The target is an AlpA family transcriptional regulator from Sutterellaceae.

Target sequence: MDNTTLLMDQAAVAAFMGISVTTFKHRRYSDKTRFPKPVEGLSAKLYWKREDIRKYVDGLGYLTEAAGQQTTTEPKSA

Starting antibody Fv, numbered sequentially along each chain: VH: QVQLQESGPGLVQPSQSLSITCTVSGFSFSDRFYHWVRQSPGKGLEWLGVIADDDDTVYNAAFISRLSISKDNSKSQVFFKMNSLQTNDTAIYFCVRLDEDKGALAYWGQGTLVTVSA VL: DVLMTQTPLSLPVSLGDQASISCRSSQTLYRRGIPMYLEWYLQKPGQSPKLLIYKASNRFSGVPDRFSGSGSGTDFTLKISRVEAADLGVYYCFQSFHDPLTFGGGTKLEIK

Backbone model:
């Protein structure tokens, strides 16, 4: 079964990522070159393929682990 | 210098609508995020909503039924409208621009006091 | 809504003291791969809030290095290594990790 049949609107993407809708919009803007593009031509309302969002989130985690760097700003205790 | 100036009515009677205009200067207005925040003695600082770079809006659920945010790029203005004001809506209302690179509410107007009184 | 609880409510200090202000969120602000969207603001009497710290630990432009933010998950701290008169006022934490975006109740930094 191809996961491309699963579509998420902004609220669903934000929930999938575990963040506010406001922060989802902000990340999409600030990380525009990497953030998955919405499905073209569907409607005025934006939708994303779940698999594309999953790959994006997984890529953030993989990059952090592989590079040995945090992509978050979580401070560590000194 | 980024400057935001709120212009509002000052005094409003209960059940009336509030309209505030935020005029933005010293920076490119378009494709930016503009937030509205209010401050009152009873509830402190409250986030009300945002108009995003693509003109889409996100509202605090507590206010969504009576709040509307819009903008006019040609005038470099953001508009805030709230209906059905009550006395507990008395507050200083701020227009705030997001610093996009830092993801933070960095640029605040001076605020405009709105008093709701019979 | 995510509750942001600040302690203490009032922090009397002498100039030159170190000050430490706590902010606790009712839900975690941590997820691997996502910045911790926690900010600190200072509001002086009659002024708008001014951004000090963003993403938990980063100083905003022009903020002196005596200000530092730390913490993770639900527990966050703002430290001022040497309080100056210009630092007096009310400090707020703020989160944009969860809907709706919420502020802490404030901590007043004041002389003795």
């Amino acid at each position: 079964m191809d996961n491309t049949t699963l579509l998420m609107d902004q609220a669903a993407v934000a929930a999938f990522m575990g963040i506010s809708v406001t922060t989802f919009k902000h990340r999409r803007y600030s990380d525009k070159t990497r953030f998955p593009k919405p499905v073209e031509g569907l409607s005025a309302k934006l939708y994303w393929k779940r698999e594309d969002i999953r790959k994006y989130v997984d890529g953030l985690g993989y990059l952090t682990e592989a590079a040995g760097q945090q992509t978050t700003t979580e401070p560590k205790s000194a | 210098q980024v400057q935001l100036q709120e212009s509002g009515p000052g005094l409003v009677q209960p059940s009336q609508s509030l309209s505030i205009t935020c005029t933005v200067s010293g920076f490119s207005f378009s494709d930016r995020f503009y937030h509205w925040v209010r401050q009152s003695p009873g509830k402190g600082l409250e986030w009300l909503g945002v108009i995003a770079d693509d003109d889409d809006t996100v509202y605090n659920a507590a206010f969504i039924s009576r709040l509307s945010i819009s903008k006019d790029n040609s005038k470099s203005q953001v508009f805030f409208k709230m209906n059905s004001l009550q006395t507990n809506d008395t507050a200083i209302y701020f227009c705030v621009r997001l610093d996009e690179d830092k993801g933070a509410l960095a640029y605040w107007g001076q605020g405009t006091l709105v008093t709701v009184s019979a | 809504d995510v509750l942001m609880t600040q302690t203490p409510l009032s922090l009397p200090v002498s100039l030159g003291d170190q000050a430490s202000i706590s902010c606790r969120s009712s839900q975690t602000l941590y997820r691997r791969g996502i910045p911790m969207y926690l900010e600190w603001y200072l509001q002086k009497p009659g002024q708008s809030p001014k951004l000090l710290i963003y993403k938990a630990s980063n100083r905003f432009s022009g903020v002196p290095d005596r200000f530092s933010g730390s913490g993770s998950g639900t527990d966050f701290t703002l430290k001022i290594s040497r309080v100056e008169a210009a630092d007096l006022g009310v400090y707020y934490c703020f989160q944009s990790f969860h809907d709706p975006l919420t502020f802490g109740g404030g901590t007043k930094l004041e002389i003795k």

All structures and effects described here are computed, and none has been confirmed by experiment.

## Light-chain position 97

What is the expected effect of light-chain p.Phe97His on binding? It is expected to enhance it, and this variant replaces the starting design as the reference.

In CDR-L3, Phe97 packs against target Ile19. Histidine keeps the backbone hydrogen bond with target Ser20 and adds a bond to the backbone of target Gly18, suggesting that a polar ring suits this loop. The pose also shifts: light-chain Ile34, Pro35 and Tyr37 pick up target Val57, Tyr62 and Ile19, respectively, while some contacts lapse, including heavy-chain Asp56's bond to target Gln10.

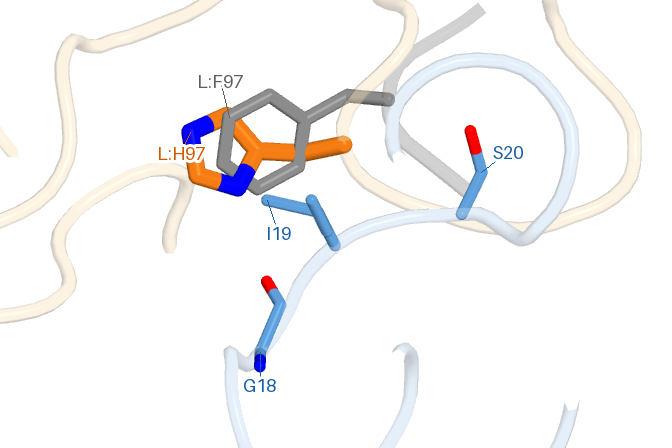
Light-chain p.Phe97His beside target Gly18, Ile19 and Ser20, with the old side chain gray, the new one orange and the target's residues blue. Throughout, dashed lines are the polar contacts of just the one model drawn; the description keeps to bonds found in a majority of the models.

## Light-chain position 34

Would light-chain p.Ile34Leu be worth keeping? Not especially; predicted binding barely changes, so the reference stands.

Ile34 in CDR-L1 rests on target Val57, whereas leucine rests on target Met17. Trading one hydrophobic contact for another appears to come out even.

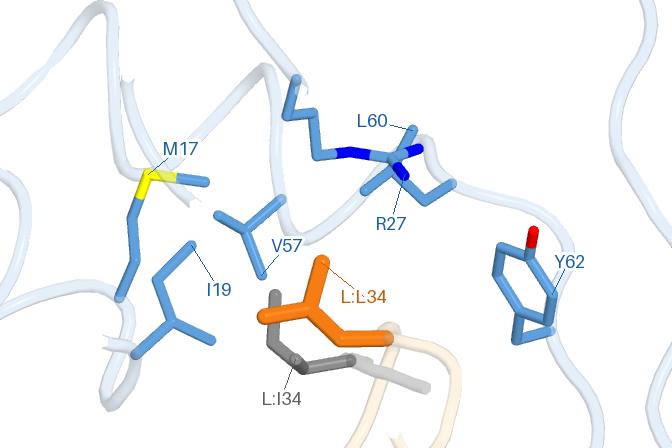
Light-chain p.Ile34Leu among target Met17, Ile19, Arg27, Val57, Leu60 and Tyr62.

## Light-chain position 97

Is the light-chain p.His97Leu variant a stronger binder than the reference? No, it is predicted to be far weaker, and histidine stays.

Leucine packs on target Ile19, as phenylalanine does, and keeps the backbone bond with target Ser20, but its side chain cannot bond to target Gly18. The pose shifts, restoring some heavy-chain contacts but costing CDR-L1 its hold on target Phe16, Val57 and Tyr62. Both nonpolar residues trail histidine, which points to the Gly18 bond and the accompanying pose as the advantage.

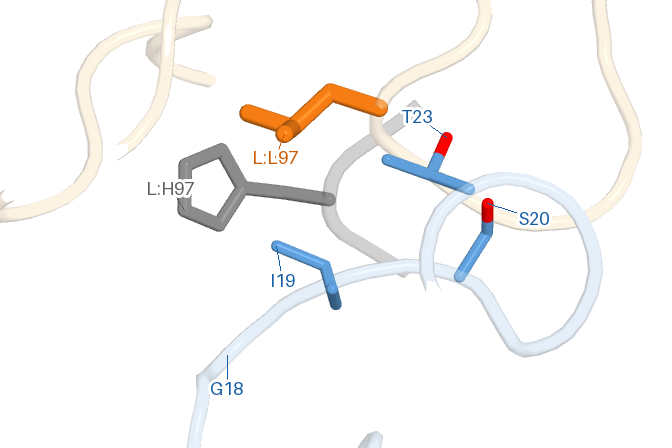
Light-chain p.His97Leu near target Gly18, Ile19, Ser20 and Thr23.

## Light-chain positions 35, 96 and 99

What should light-chain p.Pro35Leu, p.Ser96Arg and p.Asp99Thr together do to binding? They are expected to diminish it greatly, and none is kept.

In the reference, Pro35 in CDR-L1 lies against target Tyr62. In CDR-L3, Ser96 hydrogen-bonds to target Ser20 and Thr23, while Asp99 packs on target Ser20 and bonds to the backbone of target Val21. The variant cannot be placed reliably on the target, so its contacts are unknown and no single swap can be blamed.

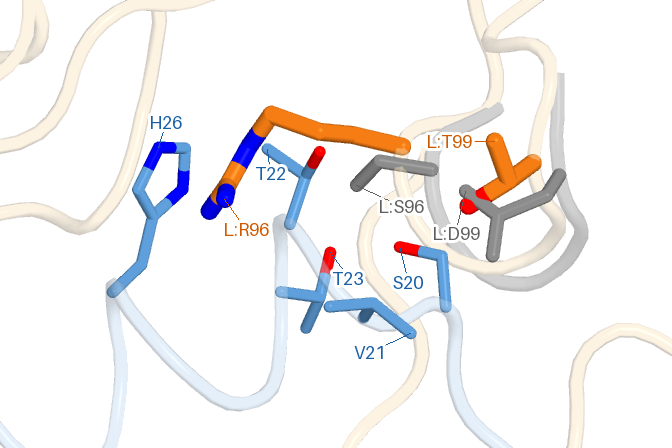
Light-chain p.Asp99Thr and p.Ser96Arg, laid onto the reference pose near target Ser20, Val21, Thr22, Thr23 and His26.

## Light-chain position 96

If light-chain p.Ser96Phe were adopted, would it earn its place? No, modelled binding declines, so the reference is unchanged.

Phenylalanine preserves the backbone bonds to target Ser20 and Thr23 and reaches target His26, but loses serine's side-chain bond to Thr23. As the pose shifts, light-chain Ile34 leaves target Val57 and light-chain Tyr37 leaves target Ile19. The bulky ring may make its new contact at its neighbors' expense.

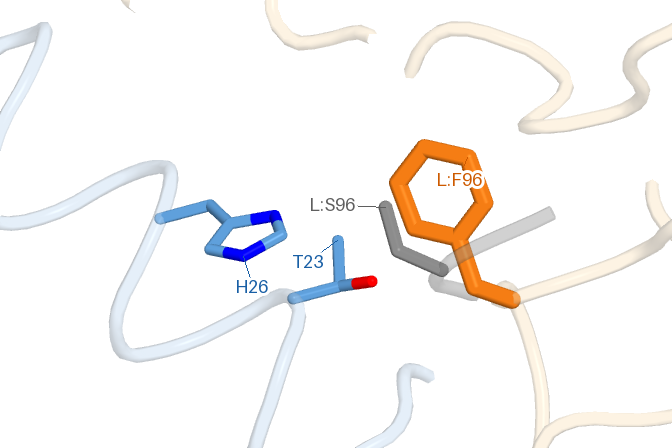
Light-chain p.Ser96Phe next to target Thr23 and His26.

## Light-chain position 37

Does the light-chain p.Tyr37Phe variant bind more strongly than the reference? No, it is computed to be weaker, and tyrosine remains.

Either ring at this CDR-L1 position packs on target Ile19 and Thr23, but only tyrosine has a hydroxyl to hydrogen-bond with target Arg27. With the other contacts unchanged, that missing bond is the likely cause.

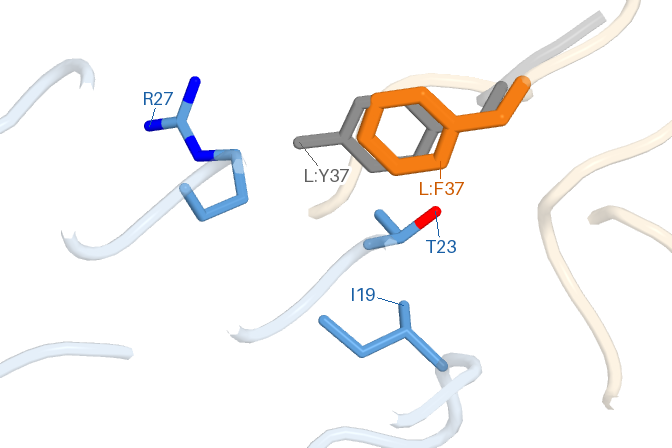
Light-chain p.Tyr37Phe with target Ile19, Thr23 and Arg27.

## Heavy-chain position 56

How is heavy-chain p.Asp56Tyr expected to affect binding? It is expected to reduce it, so aspartate is retained.

Asp56 in CDR-H2 forms a salt bridge with target Lys25, whereas neutral tyrosine only packs against that lysine. In the shifted pose, heavy-chain Asp54 takes over the salt bridge and heavy-chain Ala52 replaces Val58 against the lysine. The original charge pairing seems to fit better than this rearrangement.

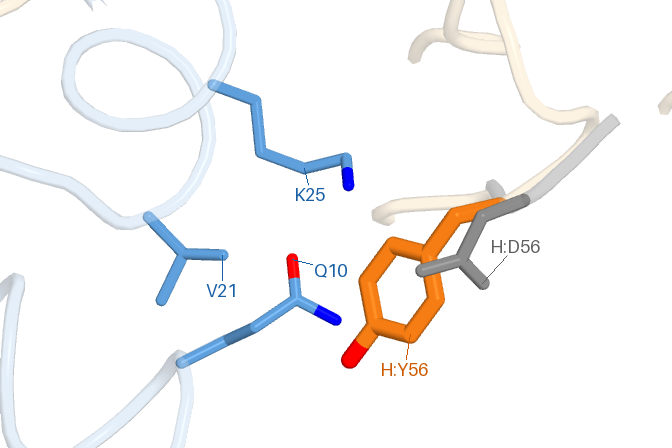
Heavy-chain p.Asp56Tyr near target Gln10, Val21 and Lys25.

## Heavy-chain position 35

Is heavy-chain p.His35Asn worth adopting? No, predicted binding falls with it, and the reference holds.

His35 in CDR-H1 hydrogen-bonds to target His26. Asparagine is also polar but makes no lasting target contact, perhaps because it is shorter. Heavy-chain Glu100 gains a backbone bond to target His26 and heavy-chain Asp56 packs on target Lys25, but the light chain loses its contact with target Val57 and a bond to target Thr23.

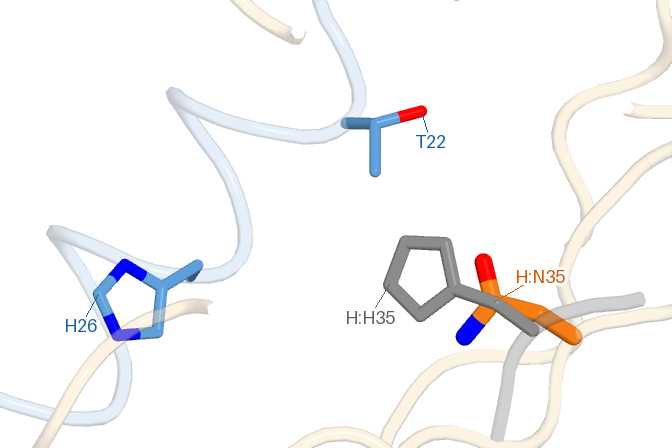
Heavy-chain p.His35Asn beside target Thr22 and His26.

## Heavy-chain position 53

Is the heavy-chain p.Asp53Pro variant a tighter binder than the reference? Yes, it is predicted to be tighter, and it becomes the new reference.

Both residues pack on target Tyr29 from CDR-H2, while heavy-chain Arg32 and Glu100 lose their contacts with that tyrosine. The contacts therefore do not explain the gain. Proline may stiffen the loop or give the aromatic ring a better surface than a charged aspartate does.

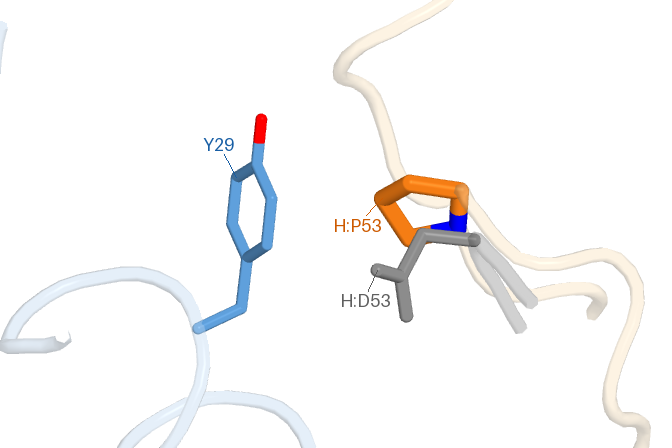
Heavy-chain p.Asp53Pro against target Tyr29.

## Heavy-chain position 101 and light-chain positions 57 and 96

What effect is expected from heavy-chain p.Asp101Gln combined with light-chain p.Ser57Lys and p.Ser96Arg? Binding is expected to weaken, and all three are set aside.

Position 101 in CDR-H3 and position 57 in CDR-L2 make no steady target contact before or after, and Arg96 keeps serine's bonds to target Ser20 and Thr23. The pose shifts, even separating the like charges of light-chain Lys55 and target Arg27. Each swap makes the binder more positive, which might matter near a basic target helix, but the contacts leave the loss unexplained.

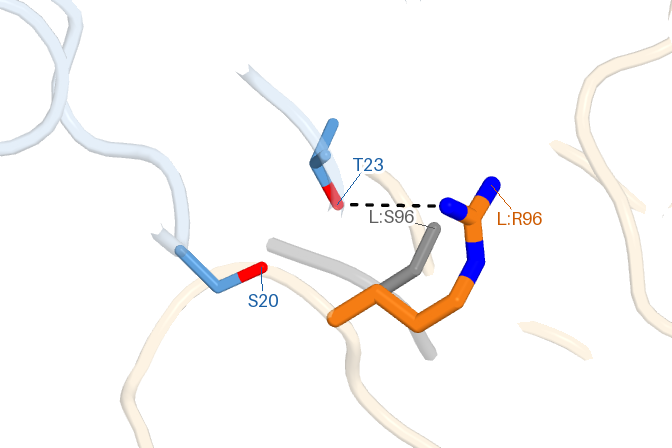
Light-chain p.Ser96Arg with target Ser20 and Thr23.

## Light-chain position 31

Would keeping light-chain p.Arg31Lys help? Not noticeably; modelled binding is about the same, and arginine stays.

Arg31 in CDR-L1 bonds to the backbone of target Phe16 and packs on target Gly18. Lysine gives up the bond but lies against both target Met17 and Gly18, and a shift brings heavy-chain Asp54 onto target Tyr29. The added packing may offset the lost bond.

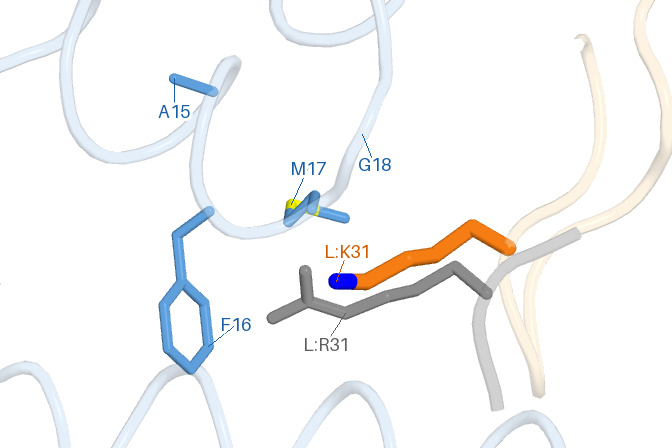
Light-chain p.Arg31Lys near target Ala15, Phe16, Met17 and Gly18.

## Heavy-chain position 100

Does the heavy-chain p.Glu100Thr variant outdo the reference? No, the two are predicted to bind about equally, so the swap is not kept.

Glu100 in CDR-H3 only grazes target Ser30, and threonine settles against it as the pose shifts. Neither the negative charge nor this small contact appears to matter much.

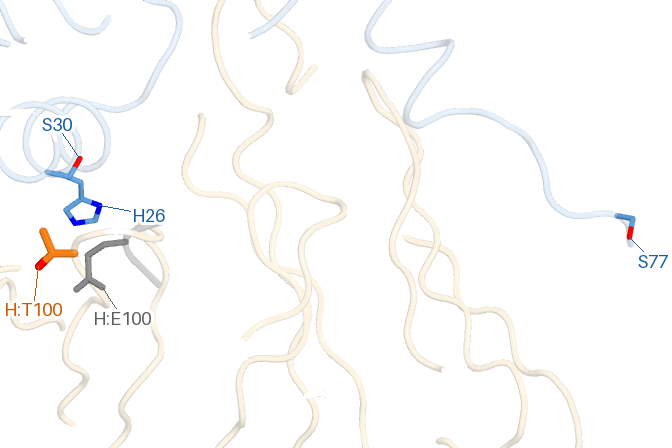
Heavy-chain p.Glu100Thr with target His26, Ser30 and Ser77.

## Light-chain position 35

What is light-chain p.Pro35Phe likely to do to binding? It is expected to diminish it, and proline is retained.

Pro35 packs on target Tyr62. Despite its size, phenylalanine loses that contact and merely brushes target Arg27 in an altered pose. Proline's compact ring, or the shape it gives CDR-L1, probably suits this surface better.

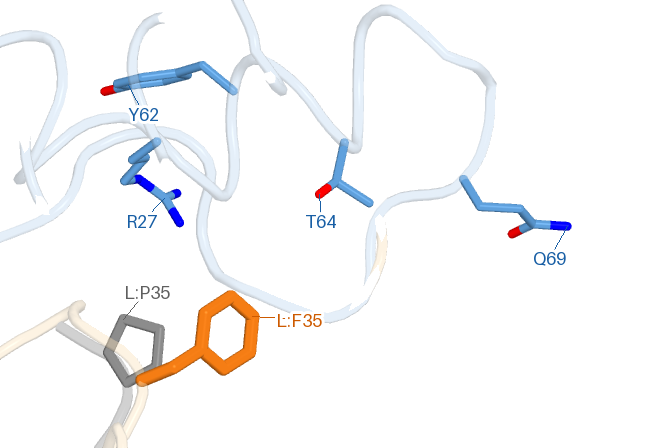
Light-chain p.Pro35Phe among target Arg27, Tyr62, Thr64 and Gln69.

## Light-chain positions 33, 36 and 96

Would light-chain p.Gly33Asn, p.Met36Tyr and p.Ser96Leu be worth keeping together? Yes, predicted binding improves, and all three enter the reference.

In CDR-L1, Gly33 only skims target Val57, Leu60 and Tyr62, whereas asparagine packs on Val57 and bonds to its backbone. Met36 has no steady partner, but tyrosine reaches target Thr71. Leu96 loses serine's side-chain bond to target Thr23 yet keeps the backbone bonds and adds one with target Ser20. The pose shifts, and light-chain Arg31 gains a bond to the backbone of target Ala15. Broader CDR-L1 contact is a plausible cause, though no swap can be credited alone.

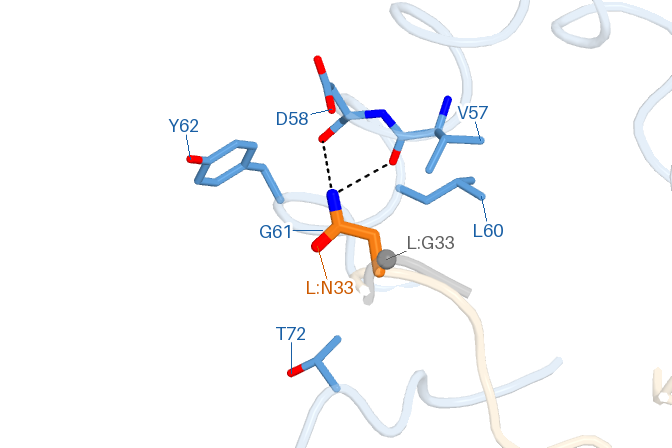
Light-chain p.Gly33Asn near target Val57, Asp58, Leu60, Gly61, Tyr62 and Thr72.

## Light-chain position 99

Is the light-chain p.Asp99Phe variant stronger than the reference? No, its computed binding is far weaker, so aspartate stays.

Asp99 rests on target Ser20 and bonds to the backbone of target Val21, at the start of a helix, where exposed amide groups welcome a carboxylate. Phenylalanine cannot accept that bond and may crowd the site. This remains an inference, since the variant yields no trustworthy pose.

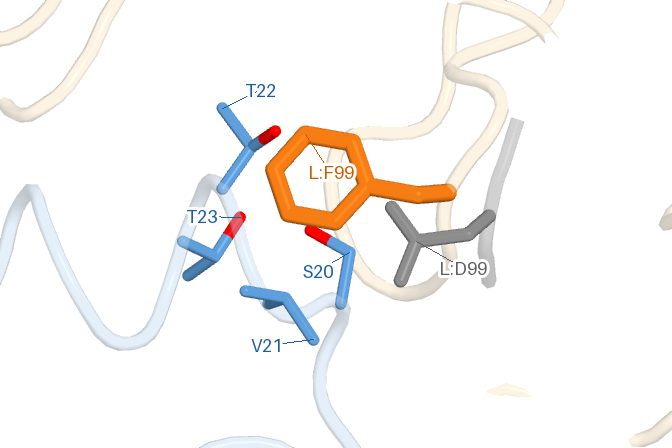
Light-chain p.Asp99Phe, laid onto the reference pose near target Ser20, Val21, Thr22 and Thr23.

## The resulting design

Which design comes out best? It carries heavy-chain p.Asp53Pro and light-chain p.Gly33Asn, p.Met36Tyr, p.Ser96Leu and p.Phe97His. It is predicted to bind far better than the starting design, with a confidently modelled interface.

Final sequence: VH: QVQLQESGPGLVQPSQSLSITCTVSGFSFSDRFYHWVRQSPGKGLEWLGVIAPDDDTVYNAAFISRLSISKDNSKSQVFFKMNSLQTNDTAIYFCVRLDEDKGALAYWGQGTLVTVSA VL: DVLMTQTPLSLPVSLGDQASISCRSSQTLYRRNIPYYLEWYLQKPGQSPKLLIYKASNRFSGVPDRFSGSGSGTDFTLKISRVEAADLGVYYCFQLHHDPLTFGGGTKLEIK

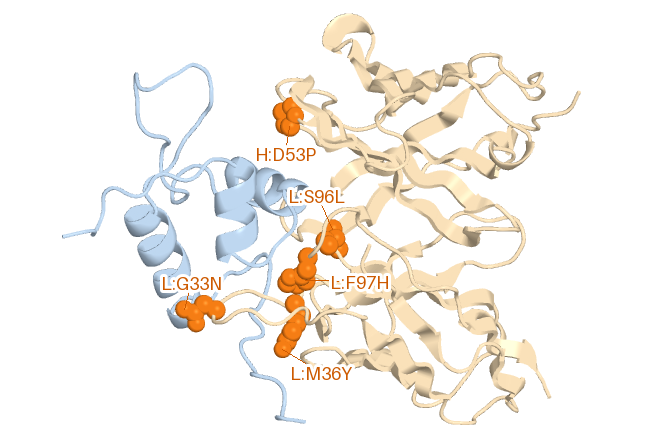
The whole final complex, with the target pale blue, the binder pale orange and side chains that differ from the start as orange spheres.

## What the target wants

What do the predictions favor? Along target Ala15 to Val21, they favor polar side chains that bond to the backbone: light-chain His97 and Asp99, with either arginine or lysine at light-chain 31. Light-chain 96 bonds through its own backbone and accepts serine or, in combination, leucine.

On the target helix running through Lys25, His26, Arg27 and Tyr29, they favor an acid at heavy-chain 56, histidine at heavy-chain 35, tyrosine's hydroxyl at light-chain 37 and proline at heavy-chain 53, respectively. Heavy-chain Phe33, Val50, Val58 and Leu98 and light-chain Leu101 supply packing, though none is varied here. Toward target Val57 and beyond, they favor an aliphatic residue at light-chain 34, proline at 35 and, as part of the combination with Leu96, Asn33 and Tyr36.

What is best avoided? The predictions disfavor phenylalanine at light-chain 35, 37, 96 and 99, nonpolar residues at light-chain 97, tyrosine at heavy-chain 56 and asparagine at heavy-chain 35. Arginine at light-chain 96 is suspect but never tested alone. Above all, they discourage trading a well-placed hydrogen bond or salt bridge for bulk alone.